# Mutating an antibody Fv against a bacterial sigma-70 factor

The target was a bacterial RNA polymerase sigma-70 factor, or possibly one domain of it. The binding site was a largely helical surface near its N-terminus, where hydrophobic side chains lay beside polar and charged ones.

Target sequence: MNKQITFIDIVKRHRGILYKVITMYCTNDDDKKDLEQEILIQIWKSLSSYNDSYAITTWLYRISMNVAISHYRKTFKKKVTLYD

Starting antibody: VH: EVKLEESGGGLVQPGGSMKLSCAASGFALPIMLVDWVRQSPEKGLEWVAEIDLKANGGATNYAESVKGRFTISRDDSRSVVYLQMNNLKPEDTGIYYCTGFGLAYWGQGTTLTVSS VL: DIVLTQSPASLAVSLGQRATISCRASESLVYNGNNQLNWFQQKAGQPPKFLIYAASKLFSGVPARFSGSGSGTDFSLIIHPVEEDDTAVYFCQQSASDTLTFGGGTKLEIK

Predicted structure:
């Protein structure tokens, strides 16, 4: 219960960071939605391991960037496969 | 921009059945804890049922007043949560809200009326 | 089930003043060091709106004139300064047990 509320409160407060990262790596709306979902899932999975060694904004940025880079590589590989 | 949209309410006779749907958009339903809450003038706000994430085993829980009659389920691929309501009673009458992320987000509600 | 008793049932407060709404729980709402009490606002014809969680944490997008206090069994929602837009019914809600319950509500009117 509290993890759910805390998660969505953090995401709502810092949505701008997520949006900046998403627009760096995505060119269309479907890719943006997919990447946003992947970022949100990873933030959720990582929330219990967050500690005070980082500012929350730095922590969110690092997760978002790691997910976005991985997503970009997968999307590129998928496109190459489809054009065989 | 989480959106929750309920549907399926209406008029039903005592002893009847009804299935409510909650369509989720704007966020990832697979990580959303979903609760149904109802509201009536007589009883106010009343928690009804909860369904946990599939990743946490998809556990369900129910208010005592609806156990054995109501079933909550989720279809994450369609981004929908359902509430199957059987053996309905007049005291089940009310506005039924779908909620997400520990009651942080609420739909607009769908009205159920159980009356002869 | 944990019973939540709100008081008063209704109150009228002058514009710009302080409104205080109480919620008392039939048993402690502390779980893992946190008070499992939330506050909601409901305006006529609308669903409840989430205001405060963990007794005192303001949810994103909620104006800073809302605050929460208390611990254990006694909690308060404080609105200061009260604005015309605050006309609503306010509910407390507990998540300290696996069966969630709500208070009976407190109606706030602006004189």
């Amino acid at each position: 219960m509290n993890k759910q509320i805390t998660f969505i409160d953090i995401v709502k407060r810092h949505r701008g960071i997520l949006y900046k990262v998403i627009t760096m790596y995505c060119t269309n709306d479907d890719d943006k939605k997919d990447l946003e979902q992947e970022i949100l899932i990873q933030i959720w999975k990582s929330l219990s391991s967050y500690n005070d060694s980082y500012a929350i904004t730095t922590w969110l940025y690092r997760i978002s960037m790691n997910v976005a880079i991985s997503h970009y590589r997968k999307t590129f590989k998928k496109k190459v496969t489809l054009y065989d | 921009e989480v959106k929750l949209e309920e549907s399926g309410g209406g008029l039903v006779q005592p002893g009847g059945s009804m299935k409510l749907s909650c369509a989720a958009s704007g966020f990832a339903l697979p990580i959303m804890l979903v609760d149904w809450v109802r509201q009536s003038p007589e009883k106010g706000l009343e928690w009804v049922a909860e369904i946990d994430l599939k990743a946490n085993g998809g556990a369900t829980n129910y208010a005592e007043s609806v156990k054995g009659r109501f079933t909550i389920s989720r279809d994450d691929s369609r981004s929908v949560v359902y509430l199957q309501m059987n053996n309905l009673k007049p005291e089940d009458t009310g506005i039924y809200y779908c909620t997400g992320f520990g009651l942080a987000y609420w739909g607009q509600g769908t009205t159920l009326t159980v009356s002869s | 089930d944990i019973v939540l008793t709100q008081s008063p049932a209704s109150l009228a407060v002058s514009l710009g003043q302080r409104a205080t709404i109480s919620c008392r729980a039939s048993e402690s709402l502390v779980y893992n060091g946190n008070n499992q009490l939330n506050w909601f606002q409901q305006k006529a014809g609308q669903p409840p709106k989430f205001l405060i969680y963990a007794a005192s944490k303001l949810f994103s997008g909620v104006p800073a004139r809302f605050s929460g206090s208390g611990s254990g069994t006694d909690f308060s929602l404080i609105i200061h300064p009260v604005e015309e837009d605050d006309t609503a019914v306010y509910f407390c809600q507990q998540s300290a047990s696996d069966t969630l319950t709500f208070g009976g509500g407190t109606k706030l009117e602006i004189k």

Residues are numbered sequentially along each chain. H: and L: mark the antibody's heavy and light chains, and target residues have no prefix. Each mutant was made from the best design so far, called the baseline, and compared with it. All structures and effects on binding were computed rather than measured.

## H:I31V

The H:I31V mutant was scored against the baseline, and its predicted binding was worse. In CDR-H1, isoleucine had packed against F7, L40, I41 and W44 while its backbone hydrogen-bonded to Q4. Valine, one carbon shorter, may have underfilled this hydrophobic patch, but the mutant could not be placed reliably on the target, so that explanation remained tentative.

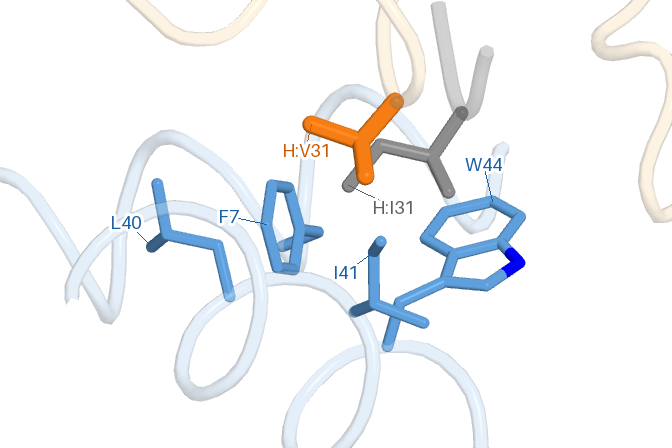
H:I31V beside F7, L40, I41 and W44, with the old side chain gray, the new one orange and target residues blue. Each close-up shows one of several predicted models, with close polar atoms joined by dashes; the text goes by what most predictions agree on, which may be fewer bonds.

## H:Y105I

According to the model, H:Y105I likely enhanced binding. Both side chains at this CDR-H3 position packed on I8, and elsewhere L:S60 lost a backbone hydrogen bond to K12. A compact aliphatic group may have suited I8 better than a phenol ring, although the contacts alone did not explain the gain. The mutation entered the baseline.

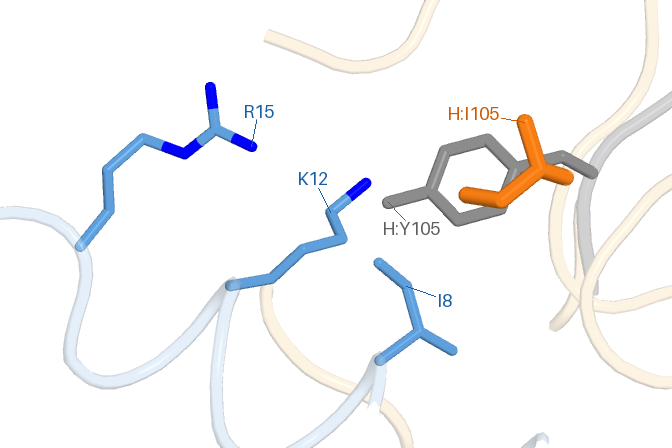
H:Y105I with target residues I8, K12 and R15.

## H:L33K

The prediction for H:L33K placed it far above the baseline. This CDR-H1 residue kept its packing and backbone hydrogen bond with Q4 but no longer touched M1. Lysine can pack through its methylene groups while leaving its charge in water, which may suit a polar neighbor such as glutamine. No new contact accounted for so large a gain, however. The mutation was carried forward.

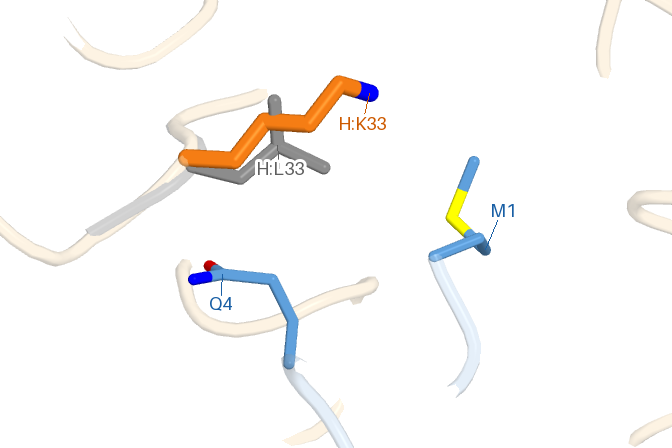
H:L33K with target residues M1 and Q4.

## L:Y53W

Applied to the baseline, L:Y53W was predicted to be binding-neutral. The framework tyrosine had packed on I5 and D9 and hydrogen-bonded to D9. Tryptophan kept I5 and exchanged D9 for T6, while L:S60 gained packing on K12. These changes may have balanced out, and tyrosine stayed.

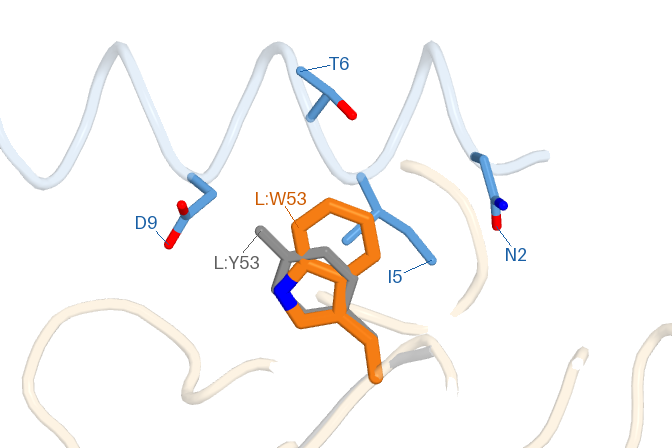
L:Y53W with target residues N2, I5, T6 and D9.

## H:F27M

Put simply, H:F27M was expected to leave the antibody holding the target about as tightly as before. The CDR-H1 phenylalanine had packed on I8, whereas methionine only grazed L40. L:S60 again gained contact with K12, possibly offsetting the loss. Phenylalanine was retained.

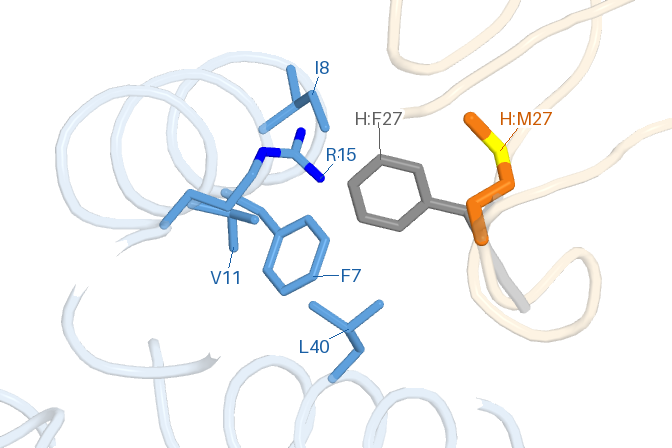
H:F27M with target residues F7, I8, V11, R15 and L40.

## H:G102S

In silico, the affinity of H:G102S was on par with the baseline. Glycine in CDR-H3 had only brushed Q4 and I5, while serine packed on I5 and hydrogen-bonded to N2. Such a bond replaces bonds to water, which may explain why it brought no net benefit. Glycine stayed.

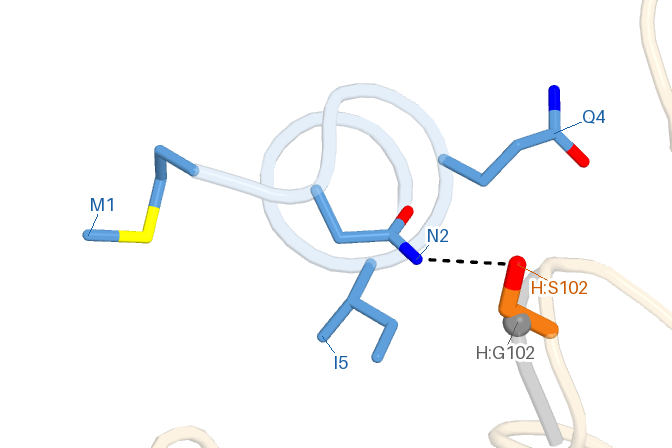
H:G102S with target residues M1, N2, Q4 and I5.

## L:L100F

When L:L100F was compared with the baseline, its computed binding was about equivalent. Neither side chain at this CDR-L3 position held a lasting contact with the target, so the ring apparently had nothing to grip. L:S60 gained packing on K12, but the mutation was not adopted.

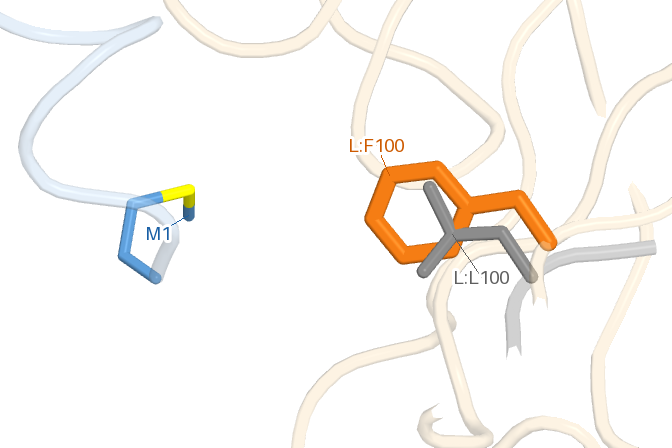
L:L100F with target residue M1.

## L:Y53F

The model suggested that L:Y53F had little effect on binding. Removing the hydroxyl abolished the hydrogen bond to D9 but preserved packing on I5 and D9. Together with the tryptophan mutant, this implied that the bond was dispensable and that different aromatic rings could cover I5. The baseline kept tyrosine.

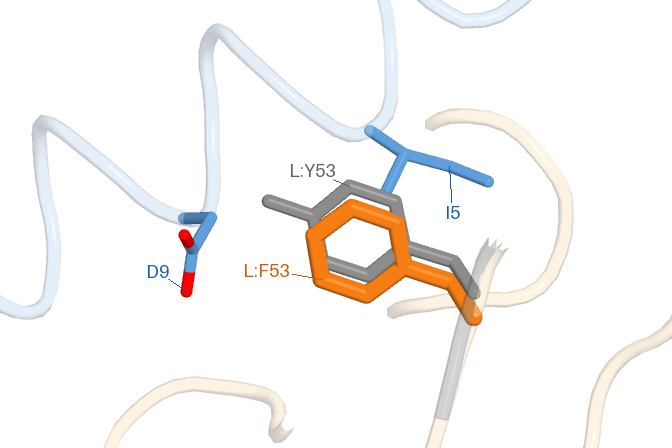
L:Y53F with target residues I5 and D9.

## H:N56D

Computed binding put H:N56D level with the baseline. Neither asparagine nor aspartate at this CDR-H2 position engaged the target consistently, so the added negative charge presumably found no partner. Asparagine remained.

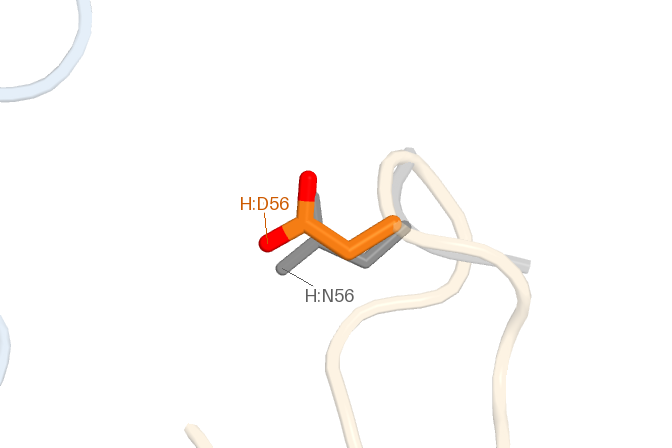
H:N56D, with no target residue near enough to be drawn.

## H:F101T

Introducing H:F101T was predicted to disfavor binding. Phenylalanine in CDR-H3 had packed on Q4, F7 and I8, and threonine reached only Q4 and I8. Although H:F27 picked up contact with F7, a small, polar side chain probably covered this hydrophobic surface poorly. The mutation was discarded.

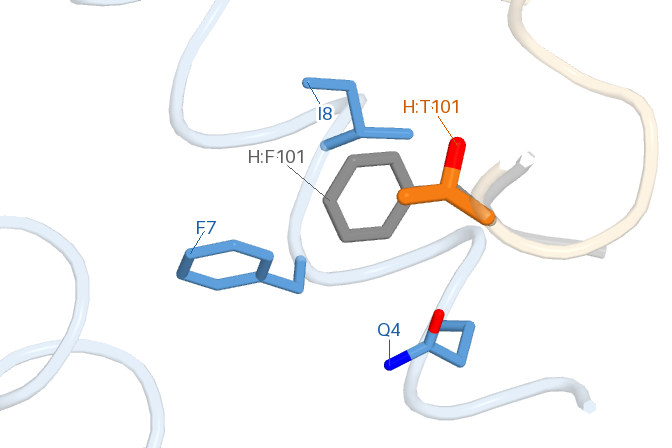
H:F101T with target residues Q4, F7 and I8.

## H:A28P

With H:A28P, the antibody was expected to stick to the target more tightly. Alanine in CDR-H1 had packed on I41, and proline extended that contact to Q37 and L40, while H:F27 gained packing on F7. The proline ring supplied more nonpolar surface and may also have steadied the loop by restricting its backbone. This mutant became the baseline.

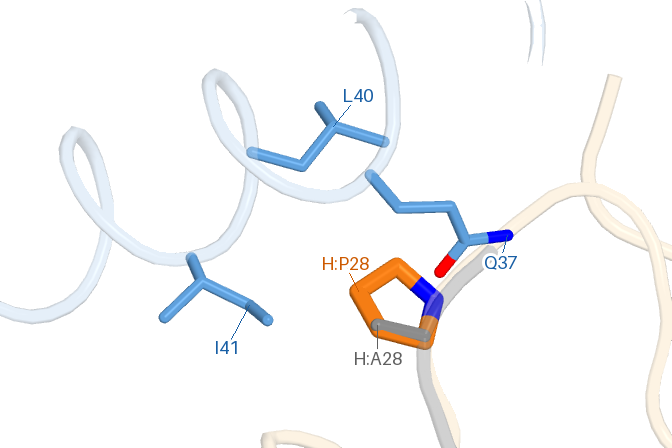
H:A28P with target residues Q37, L40 and I41.

## L:Q36E

The modelled affinity of L:Q36E roughly matched the baseline. The CDR-L1 glutamine had no persistent target contact in that design, and glutamate made only glancing contact with M1 and N2. The position seemed too peripheral for the charge to matter, and glutamine stayed.

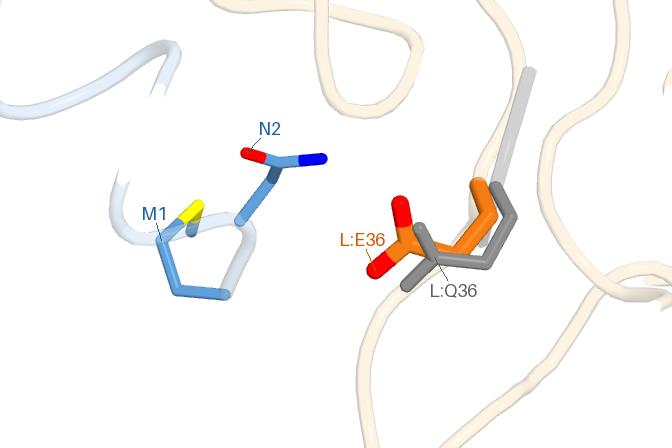
L:Q36E with target residues M1 and N2.

## H:A104T

H:A104T was assessed against the baseline, and its predicted binding was comparable. Alanine in CDR-H3 had scarcely reached I8, whereas threonine packed on I5 and I8. Its neighbor H:I105 lost contact with I8, suggesting that packing had been redistributed rather than increased. Alanine was kept.

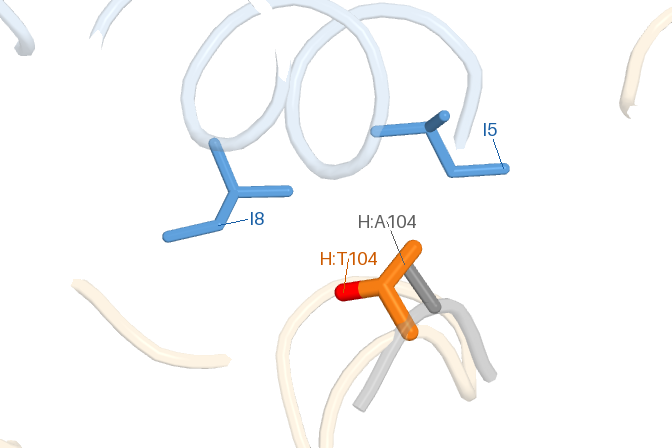
H:A104T with target residues I5 and I8.

## H:I31W

By the model's account, H:I31W likely diminished binding greatly. Tryptophan kept the backbone hydrogen bond to Q4 and the packing on I41 and W44, but lost F7 and L40 and reached K45 instead. H:F27 also lost I8 and V11, and H:P28 lost L40. The bulky ring probably disturbed the seating of CDR-H1, which a new hydrogen bond from L:S60 to the R13 backbone did not make up for. Isoleucine stayed.

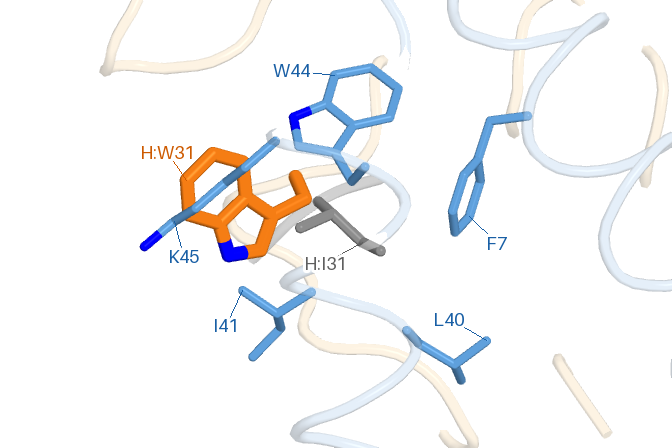
H:I31W with target residues F7, L40, I41, W44 and K45.

## H:F101L

The calculation placed H:F101L about level with the baseline. Leucine packed on I8 but gave up Q4 and F7, while H:F27 lost I8 and V11 and H:I105 lost I8. The contacts did not explain this tolerance. Since both leucine and threonine lost F7, their different outcomes more plausibly reflected leucine's greater size and hydrophobicity. Phenylalanine was retained.

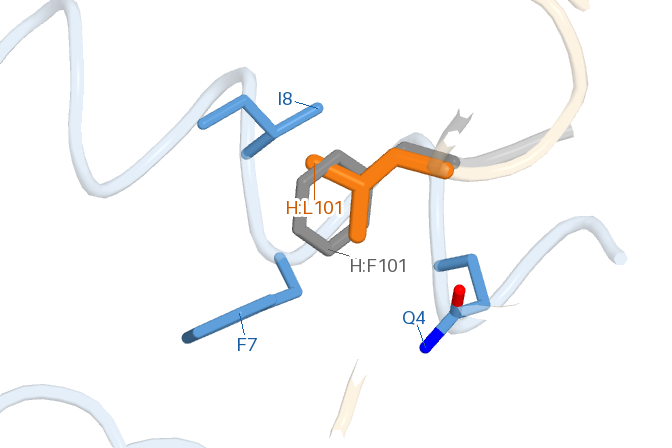
H:F101L with target residues Q4, F7 and I8.

## H:I31R

On the baseline, H:I31R was predicted to disfavor binding strongly. Arginine kept the backbone bond to Q4 and the packing on W44, but lost F7, L40 and I41 and brought its positive charge near K45. As with tryptophan, H:F27 lost I8 and V11, H:P28 lost L40, and L:S60 bonded to the R13 backbone. Poor fit was the likely shared cause, perhaps compounded here by charge repulsion. The mutation was rejected.

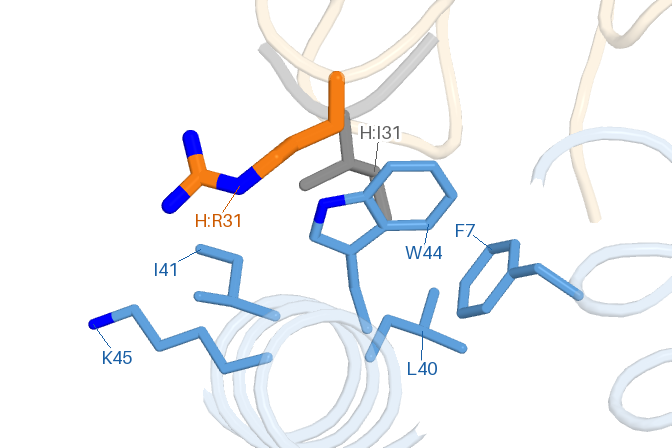
H:I31R with target residues F7, L40, I41, W44 and K45.

## L:L58P

In short, L:L58P was expected to leave the antibody's hold on the target much as it was. This CDR-L2 residue hydrogen-bonded to R13 through its backbone, and proline preserved the bond, so the side chain apparently mattered little. Leucine remained.

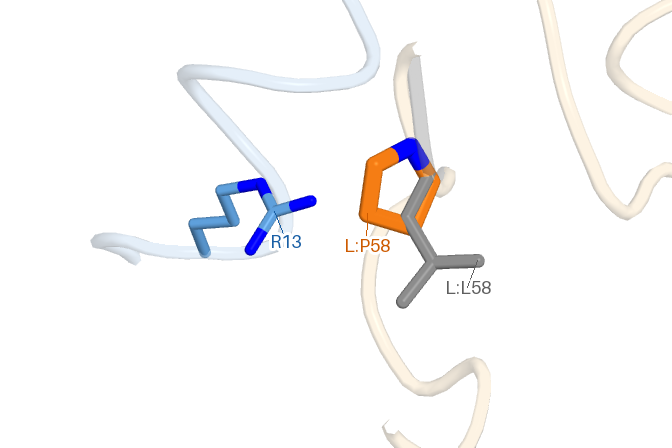
L:L58P with target residue R13.

## The resulting design

The best design combined H:Y105I, H:L33K and H:A28P. Its predicted binding was far better than that of the starting antibody, and its interface was modelled with confidence.

Final antibody: VH: EVKLEESGGGLVQPGGSMKLSCAASGFPLPIMKVDWVRQSPEKGLEWVAEIDLKANGGATNYAESVKGRFTISRDDSRSVVYLQMNNLKPEDTGIYYCTGFGLAIWGQGTTLTVSS VL: DIVLTQSPASLAVSLGQRATISCRASESLVYNGNNQLNWFQQKAGQPPKFLIYAASKLFSGVPARFSGSGSGTDFSLIIHPVEEDDTAVYFCQQSASDTLTFGGGTKLEIK

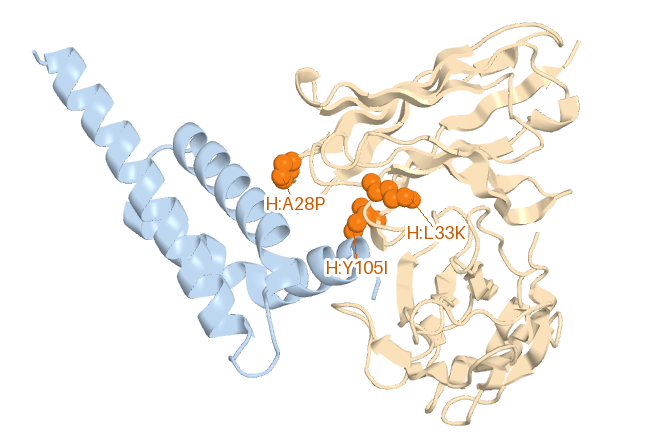
The final complex, with the target pale blue, the antibody pale orange and the side chains that differ from the start as orange spheres.

## What the predictions favored

The predictions favored close hydrophobic packing by the heavy chain on F7, I8, L40, I41 and W44. H:I31 was the most demanding position tested, with isoleucine preferred to smaller, bulkier and positively charged replacements. Beside it, proline at H:28 covered Q37, L40 and I41, and lysine was strongly preferred to leucine at H:33, next to Q4. Around I8, H:101 called for a sizeable hydrophobic side chain, either phenylalanine or leucine, and H:105 for isoleucine over tyrosine. H:27 accepted phenylalanine or methionine.

The light chain covered M1, I5, D9, K12 and R13 and was more tolerant where tested. Each aromatic residue tried at L:53 served about equally, and L:58 bonded through its backbone. Extra polar groups at the rim brought no predicted gain. The changes to avoid were a small polar residue at H:101 and any replacement at H:31 that loosened the packing of CDR-H1 or set a positive charge beside K45.